A tyrosine on a helix, with a glutamate and a leucine close by, was the landmark of this site on the target, an archaeal HTH cro/C1-type domain-containing protein. The binder was a 120-residue nanobody, numbered here sequentially along its chain rather than by an antibody scheme. Every structure and outcome below was computed, and none was measured.

Target sequence: MISKKESYDYVAAKFIPIVRSKAAMVLFSEYGLTQQSISKMLGVSQAEVSKYLSGKGTKDEGIKISDRDIEAFAQSIVIKDEYNAQKIVCGICPKGASKSCHIMIK

Starting nanobody: EVQLAESGGGLVEPGGSLRLSCAASGRTDSILMNGWGRQAPGKQRELVATILAGGKTNYVDSVKGRFTISRDNAKNTVYLQMNSLKPEDTAVYYCNAVYLDDNLDPLTSWGQGTQVTVSS

Folding the sequences together gives this model.
């Protein structure tokens, strides 16, 4: 009962924000995108993007996401390949939460 | 409004080399990323090599070490050097650009494609 809800809440509250934060950094520093463009691409507010880029965003709470995976995710977002973006997120998502990861993709 | 024109495709023997060129025109100052995709018969188009405005390159594993993407900013031209070609590399190759429009929204342009055939 609680474990399935806890897994979903974990993905929404912890995992997805970390992926978004790391992707925002790549989109800003490597692609040179504005915060407005990043906000549109990631489906988050500009305030959230500003928070991610200032280092005041989501903390790394032991979640290990490779640079290669984040780079691939960011690229998929930029080219609007929603299927591949979802596939990457689901592939790096902790066990038992893969269905919850679809809420990140717009 | 970025227009792309590919050239350099052709027929080549396994182990051979080709160099593809992609001339860009229009809003080239707004380009965030250039790339090369390929589409084999019956398969989806896949990006195989990309180069960011800052120069960082990425490759899919199947071409890494054999293909090199580069860009000549003075000529607004992107190249794909393809070495050690295999029959599996046979595809239509499309050059790609992702750029920002006037509203700062990213847009993607693809060229018309150039055929690369690797066969004995």

That tyrosine, target Y31, initially lay against binder M33 in CDR1 and L52 in CDR2. Binder K56 formed salt bridges with target E30 and E71, while CDR3 reached target L33, K40, M41, V78 and K80. All substitutions were in the binder, and each variant was built on and compared with the running best.

With L52I, L100D and L104M, the predicted grip on the target loosened. Binder L52 had rested on target E30 and Y31, and L100 on target L33, while L104 only grazed the surface. The variant could not be placed reliably. Putting a carboxylate beside a target leucine was a plausible cost, but the three effects could not be separated.

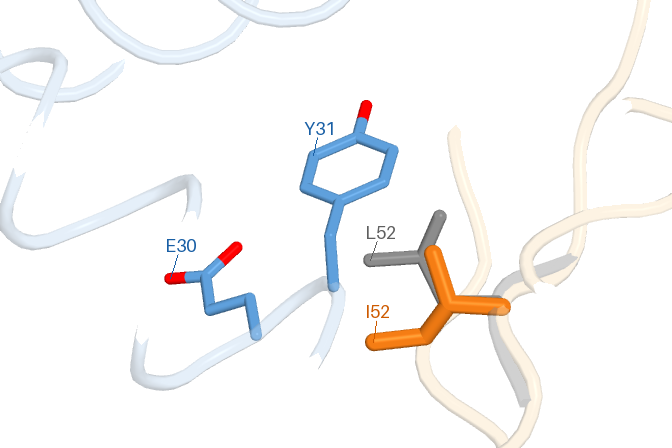
L52I laid onto the earlier design's pose, with the old side chain gray, the new one orange, and target E30 and Y31 blue. Throughout, dashed lines are the polar contacts of just the one model drawn; some don't hold up in repeat predictions, and the text doesn't count them.

Modelled binding after N103A remained comparable. The CDR3 asparagine had only brushed target K40, and the alanine hydrogen-bonded to that lysine through its backbone. Such a bond needs no particular side chain, which may explain why the amide was dispensable. The starting design stayed the running best.

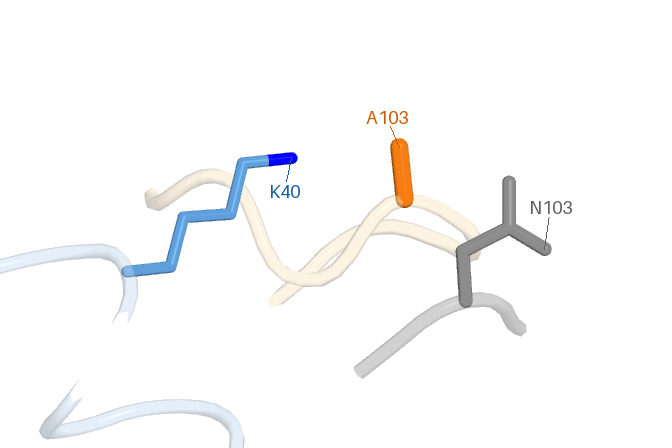
N103A beside target K40.

L52F was, by prediction, probably a worse binder. Leucine had packed against target E30 and Y31, whereas phenylalanine left the complex without a trustworthy pose. Both are hydrophobic, so the size or shape of the phenyl ring was the likelier problem.

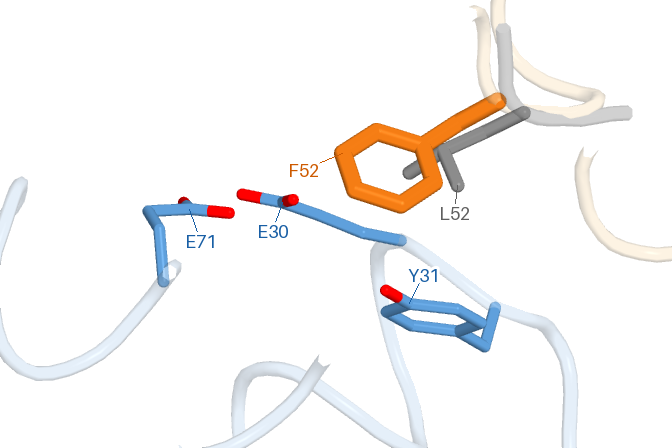
L52F with target E30, Y31 and E71.

The computed grip of the P106D variant loosened sharply. This CDR3 proline had lain against target M41 and K80, with a backbone hydrogen bond to the latter. No convincing arrangement emerged for aspartate. Despite the nearby lysine, a short, charged side chain may have been too costly to strip of water beside the methionine.

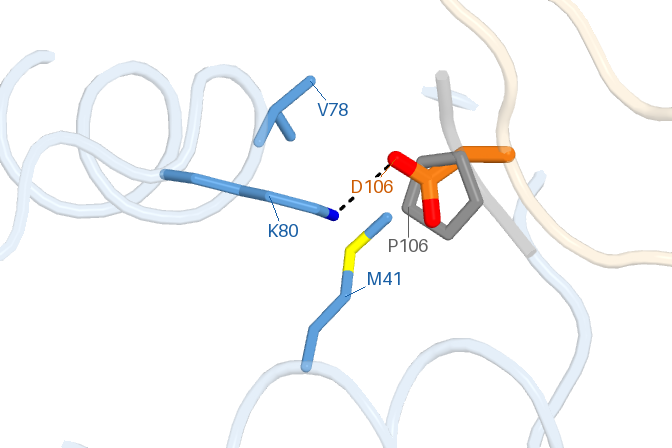
P106D among target M41, V78 and K80.

Predicted binding after M33I, N58Q and D105E improved, and this variant became the running best. Binder I33 kept the contact with target Y31 but gave up target Q75, which binder Q58 now touched lightly. Binder D105 had paired with target K40, whereas the longer E105 packed against target K80 and formed a salt bridge there. Binder L32 also gained target V78, and binder L100 shifted from target L33 to M41. Extra reach at 58 and 105 may have helped, though no substitution was tested alone here.

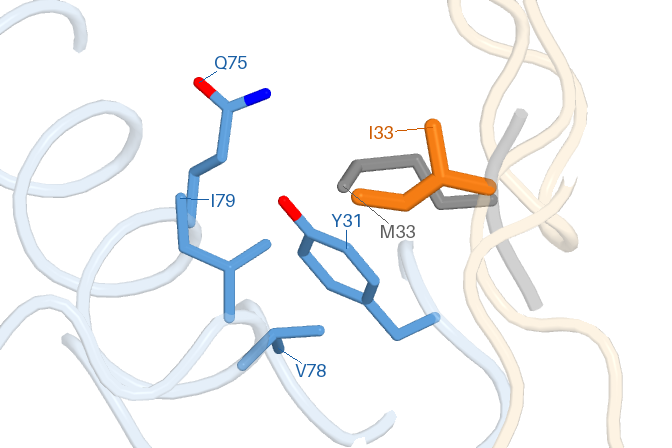
M33I with target Y31, Q75, V78 and I79.

The variant carrying K56H, V98Y and L104Q was predicted to be a much worse binder. Binder K56 had bridged target E30 and E71, V98 had skimmed target V78 and I79, and L104 had leaned on target S37 and K40. The new contacts could not be assigned with confidence. Histidine is shorter than lysine and mostly uncharged, so lost salt bridges were one possible cause.

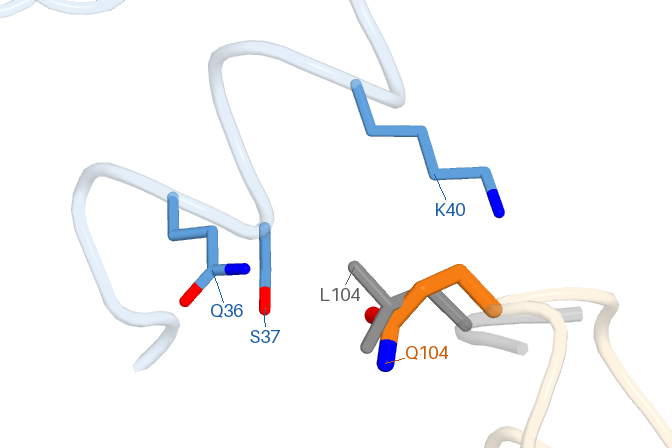
L104Q overlaid on the earlier design's pose, near target Q36, S37 and K40.

With the reversion I33M, the modelled grip neither tightened nor loosened. Methionine kept target Y31 and regained target Q75, and binder Q58 gained a hydrogen bond to that glutamine, while CDR3 traded some contacts for others. Either hydrophobic residue seemed to serve at 33, suggesting that the earlier gain owed more to N58Q, D105E or both. The running best kept I33.

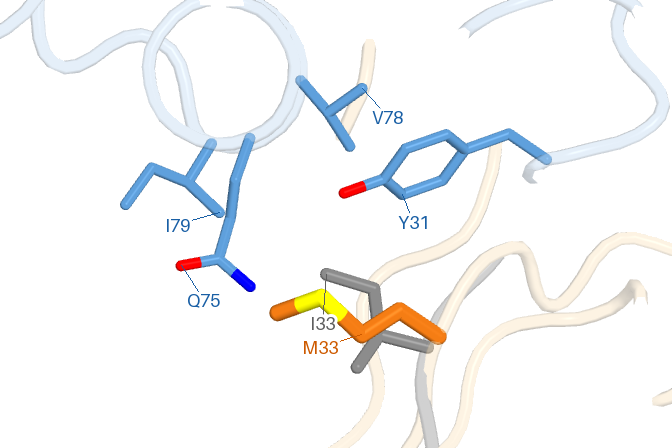
I33M with target Y31, Q75, V78 and I79.

Computed binding after A53N, V98Y and L100W deteriorated badly. Binder N53 kept alanine's contact with target Y31 and added a hydrogen bond to its backbone. Binder Y98 pressed on target I79, which valine had only skimmed, and W100 kept target M41 while adding packing and a hydrogen bond to the backbone of target V78. Elsewhere, binder N103 lost its bond to target K40, and E105 its packing on target K80. The larger residues may have displaced CDR3, but the contacts did not explain so large a drop.

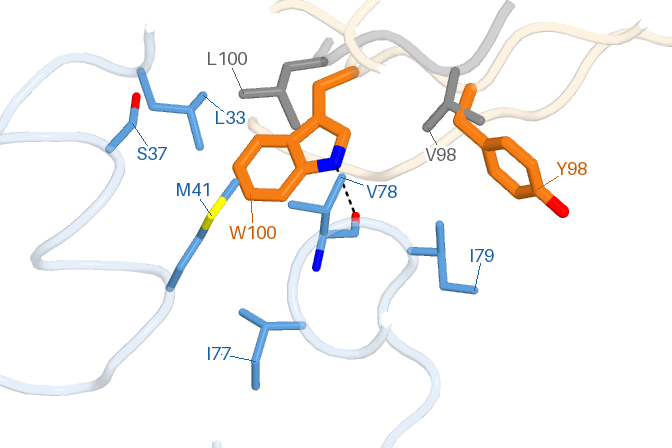
L100W and V98Y with target L33, S37, M41, I77, V78 and I79.

K56L, L100I and L104G together gave what was expected to be a far weaker binder, and no dependable pose was found. Leucine at 56 could not replace lysine's charge pairing with target E30 and E71, glycine at 104 had no side chain to lay on target S37 and K40, and isoleucine at 100 changed the shape offered to target M41. Any of these could have contributed.

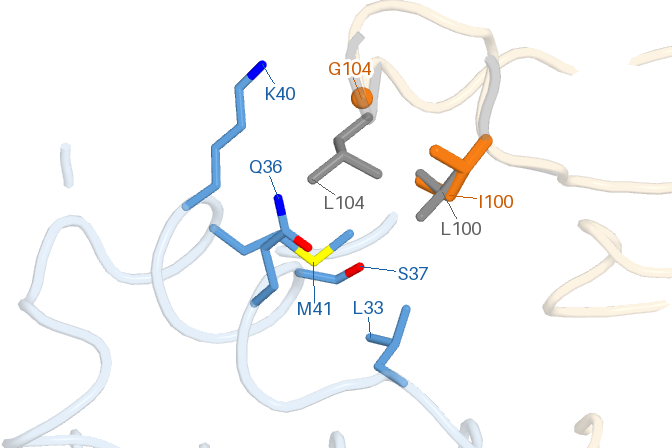
L104G and L100I laid onto the earlier design's pose, with target L33, Q36, S37, K40 and M41.

The predicted grip of the variant with I33V, V98F and L100M loosened greatly. The old residues had contacted target Y31, V78, I79 and M41, but the new ones could not be located with any certainty. All three replacements were hydrophobic, so shape presumably mattered. As with tyrosine, a ring at 98 might have been too bulky, though it again came with other substitutions.

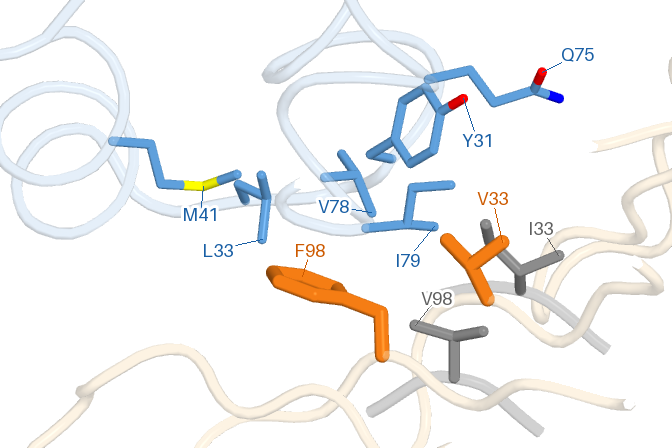
I33V and V98F with target Y31, L33, M41, Q75, V78 and I79.

Modelled binding after L32N alone deteriorated severely. This CDR1 leucine had nestled against target L33 and V78, and with asparagine the binder had no well-defined position on the target. The two side chains are broadly similar in shape, so the likely fault was a polar amide facing a nonpolar patch.

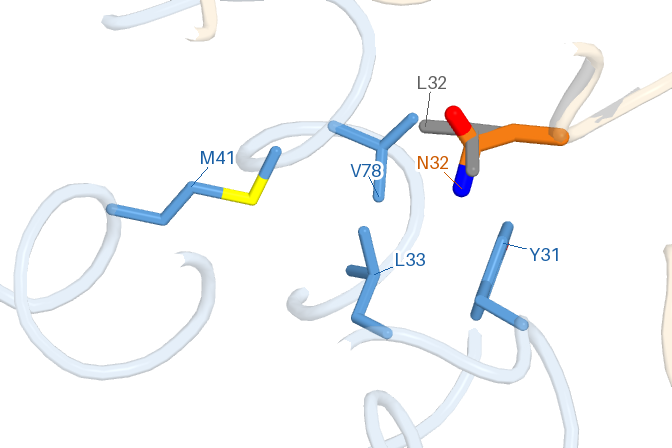
L32N superimposed on the earlier design's pose, with target Y31, L33, M41 and V78.

G54H, L100I and N103Q made what the predictions marked as probably a worse binder. Binder G54 had formed a backbone-to-backbone hydrogen bond with target E30, which histidine replaced with simple packing. Binder I100 only grazed target M41, where leucine had packed, and Q103 retained the backbone bond to target K40. Glycine's conformational freedom may have allowed the lost hydrogen bond, but the change at 100 was also a suspect.

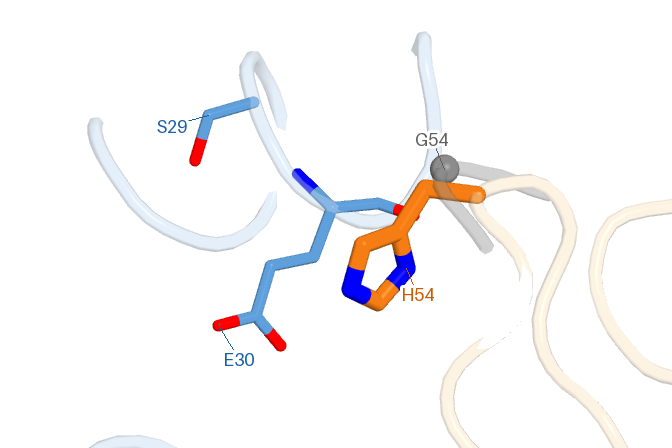
G54H next to target S29 and E30.

With L52H, A53G and E105W, the computed grip was neither tighter nor looser. Binder H52 kept target Y31 and hydrogen-bonded to target E30, while G53 lost alanine's contact with that tyrosine. Binder W105 still lay on target K80 but could form no salt bridge, and T50 gained a hydrogen bond to target Q75. Gains and losses may have cancelled, and the running best was unchanged.

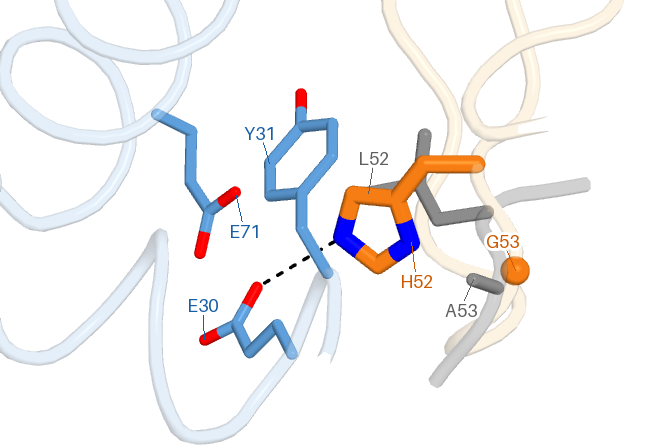
L52H and A53G with target E30, Y31 and E71.

Predicted binding after L32F, Q58N and N103I deteriorated steeply. Binder F32 kept target L33 and V78 and added Y31, N58 lost the light touch on target Q75, and I103 preserved the backbone bond to target K40. Meanwhile binder A53, L100 and L104 came away from target Y31, M41 and S37, respectively. The ring may have pushed its neighbours off the surface, although its effect was not isolated.

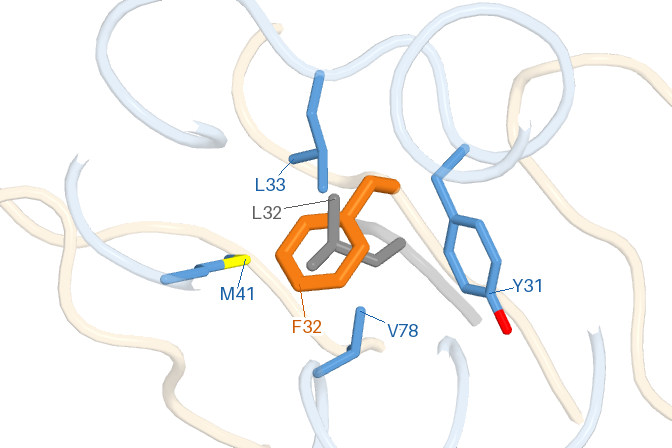
L32F among target Y31, L33, M41 and V78.

L52M was computed to be probably a poorer binder. Methionine stayed on target Y31 but lost leucine's packing against target E30. Taken with L52F, this suggested that hydrophobicity alone was not enough here, and that a flexible, unbranched chain fitted less well than compact leucine.

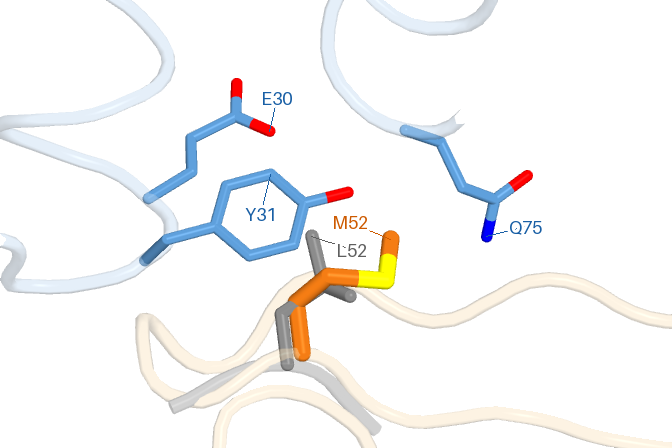
L52M with target E30, Y31 and Q75.

The modelled grip of the A53R variant was essentially unchanged. Arginine packed on target Y31 as alanine had, and added a hydrogen bond to the backbone of target G32. The cost of ordering a long side chain may have offset that bond. The substitution was not carried forward.

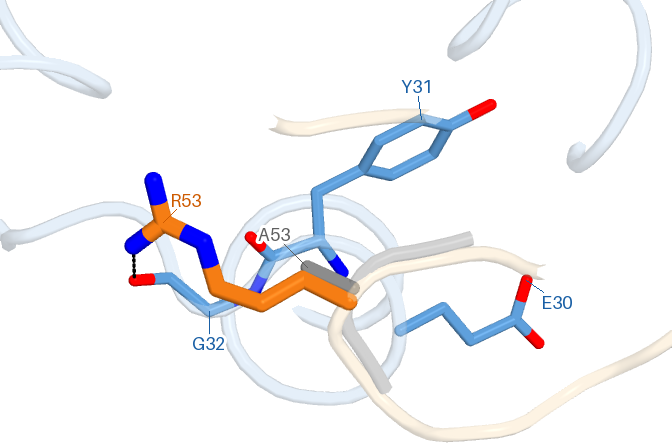
A53R beside target E30, Y31 and G32.

Computed binding after P106Q improved, making this variant the running best. Proline had been resting on target V78, I79 and K80. Glutamine packed against target M41 and K80 and hydrogen-bonded to the backbone of target I77 and V78. Its amide can donate hydrogen bonds to carbonyls at a helix end, which neither proline nor a charged aspartate can do, so this reading also fitted P106D. Binder Q58 gained a hydrogen bond to target Q75, although binder L52, L100 and N103 each lost a contact.

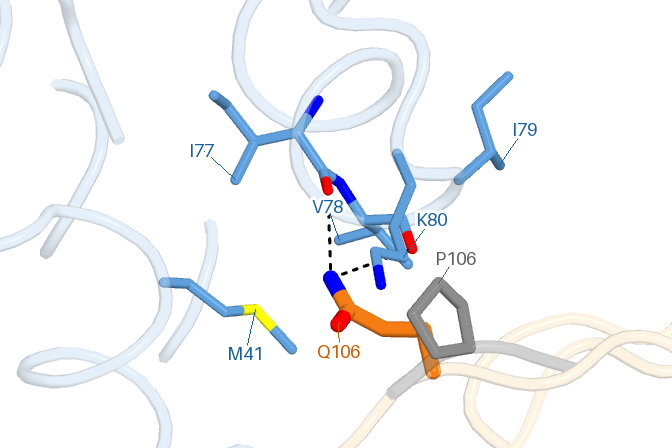
P106Q with target M41, I77, V78, I79 and K80.

The combination of L32A, L52V and L104F was predicted to make a weaker binder and was not kept. Binder A32 scarcely reached target L33 and V78, where leucine had packed. Binder V52 touched target E30 as well as Y31, and F104 kept target Q36 while exchanging K40 for S37. The salt bridge from binder E105 to target K80 also disappeared. Underfilling the patch at 32 was a reasonable but unproven explanation.

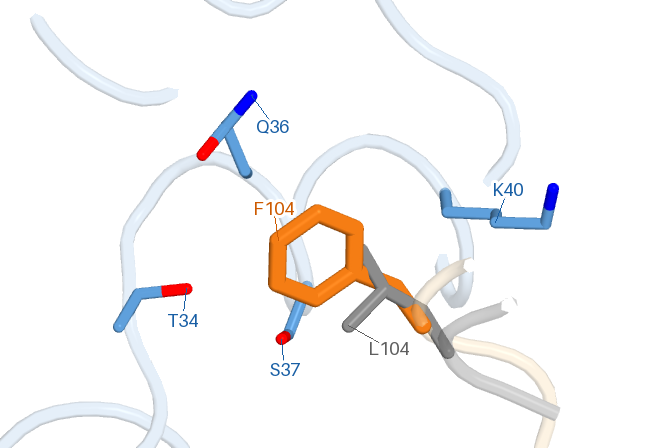
L104F with target T34, Q36, S37 and K40.

The best design overall carried M33I, N58Q, D105E and P106Q. Its predicted binding was far better than that of the starting nanobody, with moderate confidence in the modelled interface.

Final nanobody: EVQLAESGGGLVEPGGSLRLSCAASGRTDSILINGWGRQAPGKQRELVATILAGGKTQYVDSVKGRFTISRDNAKNTVYLQMNSLKPEDTAVYYCNAVYLDDNLEQLTSWGQGTQVTVSS

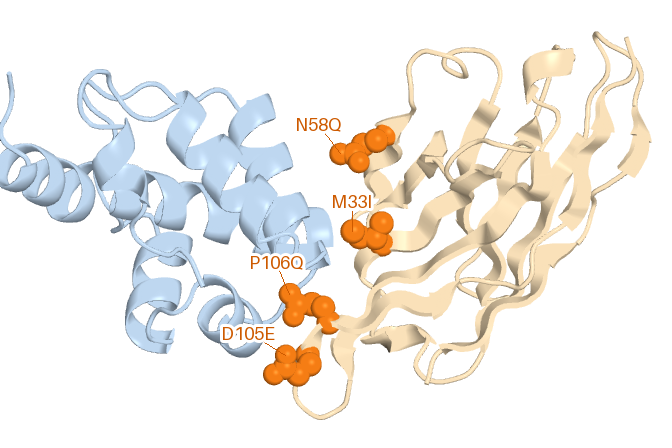
The whole final complex, with the target pale blue, the binder pale orange, and side chains that differ from the start as orange spheres.

For this target, the predictions favored a closely fitted hydrophobic centre, with binder L32 on target L33 and V78, isoleucine or methionine at 33 on target Y31, and leucine at 52 against the same tyrosine. Around that centre, the best design had binder G54 bonded to the backbone of target E30, K56 paired with target E30 and E71, and Q58 reaching target Q75. In CDR3, it had L104 on target Q36 and K40, and E105 paired with target K40 and K80. The clearest single gain came from a neutral hydrogen-bond donor, glutamine, at 106, facing the backbone of target I77 and V78. Binder positions 53 and 103 were more forgiving, accepting arginine and alanine, respectively.

The predictions disfavored asparagine at binder position 32, phenylalanine or methionine at 52, and aspartate at 106, each tested alone. Variants that resized L32, put an aromatic at 98, or replaced G54, K56, L100 or L104 also fared worse, but always in combination, so those warnings were less certain. Added contacts did not reliably improve predicted binding, particularly when neighbouring residues lost theirs.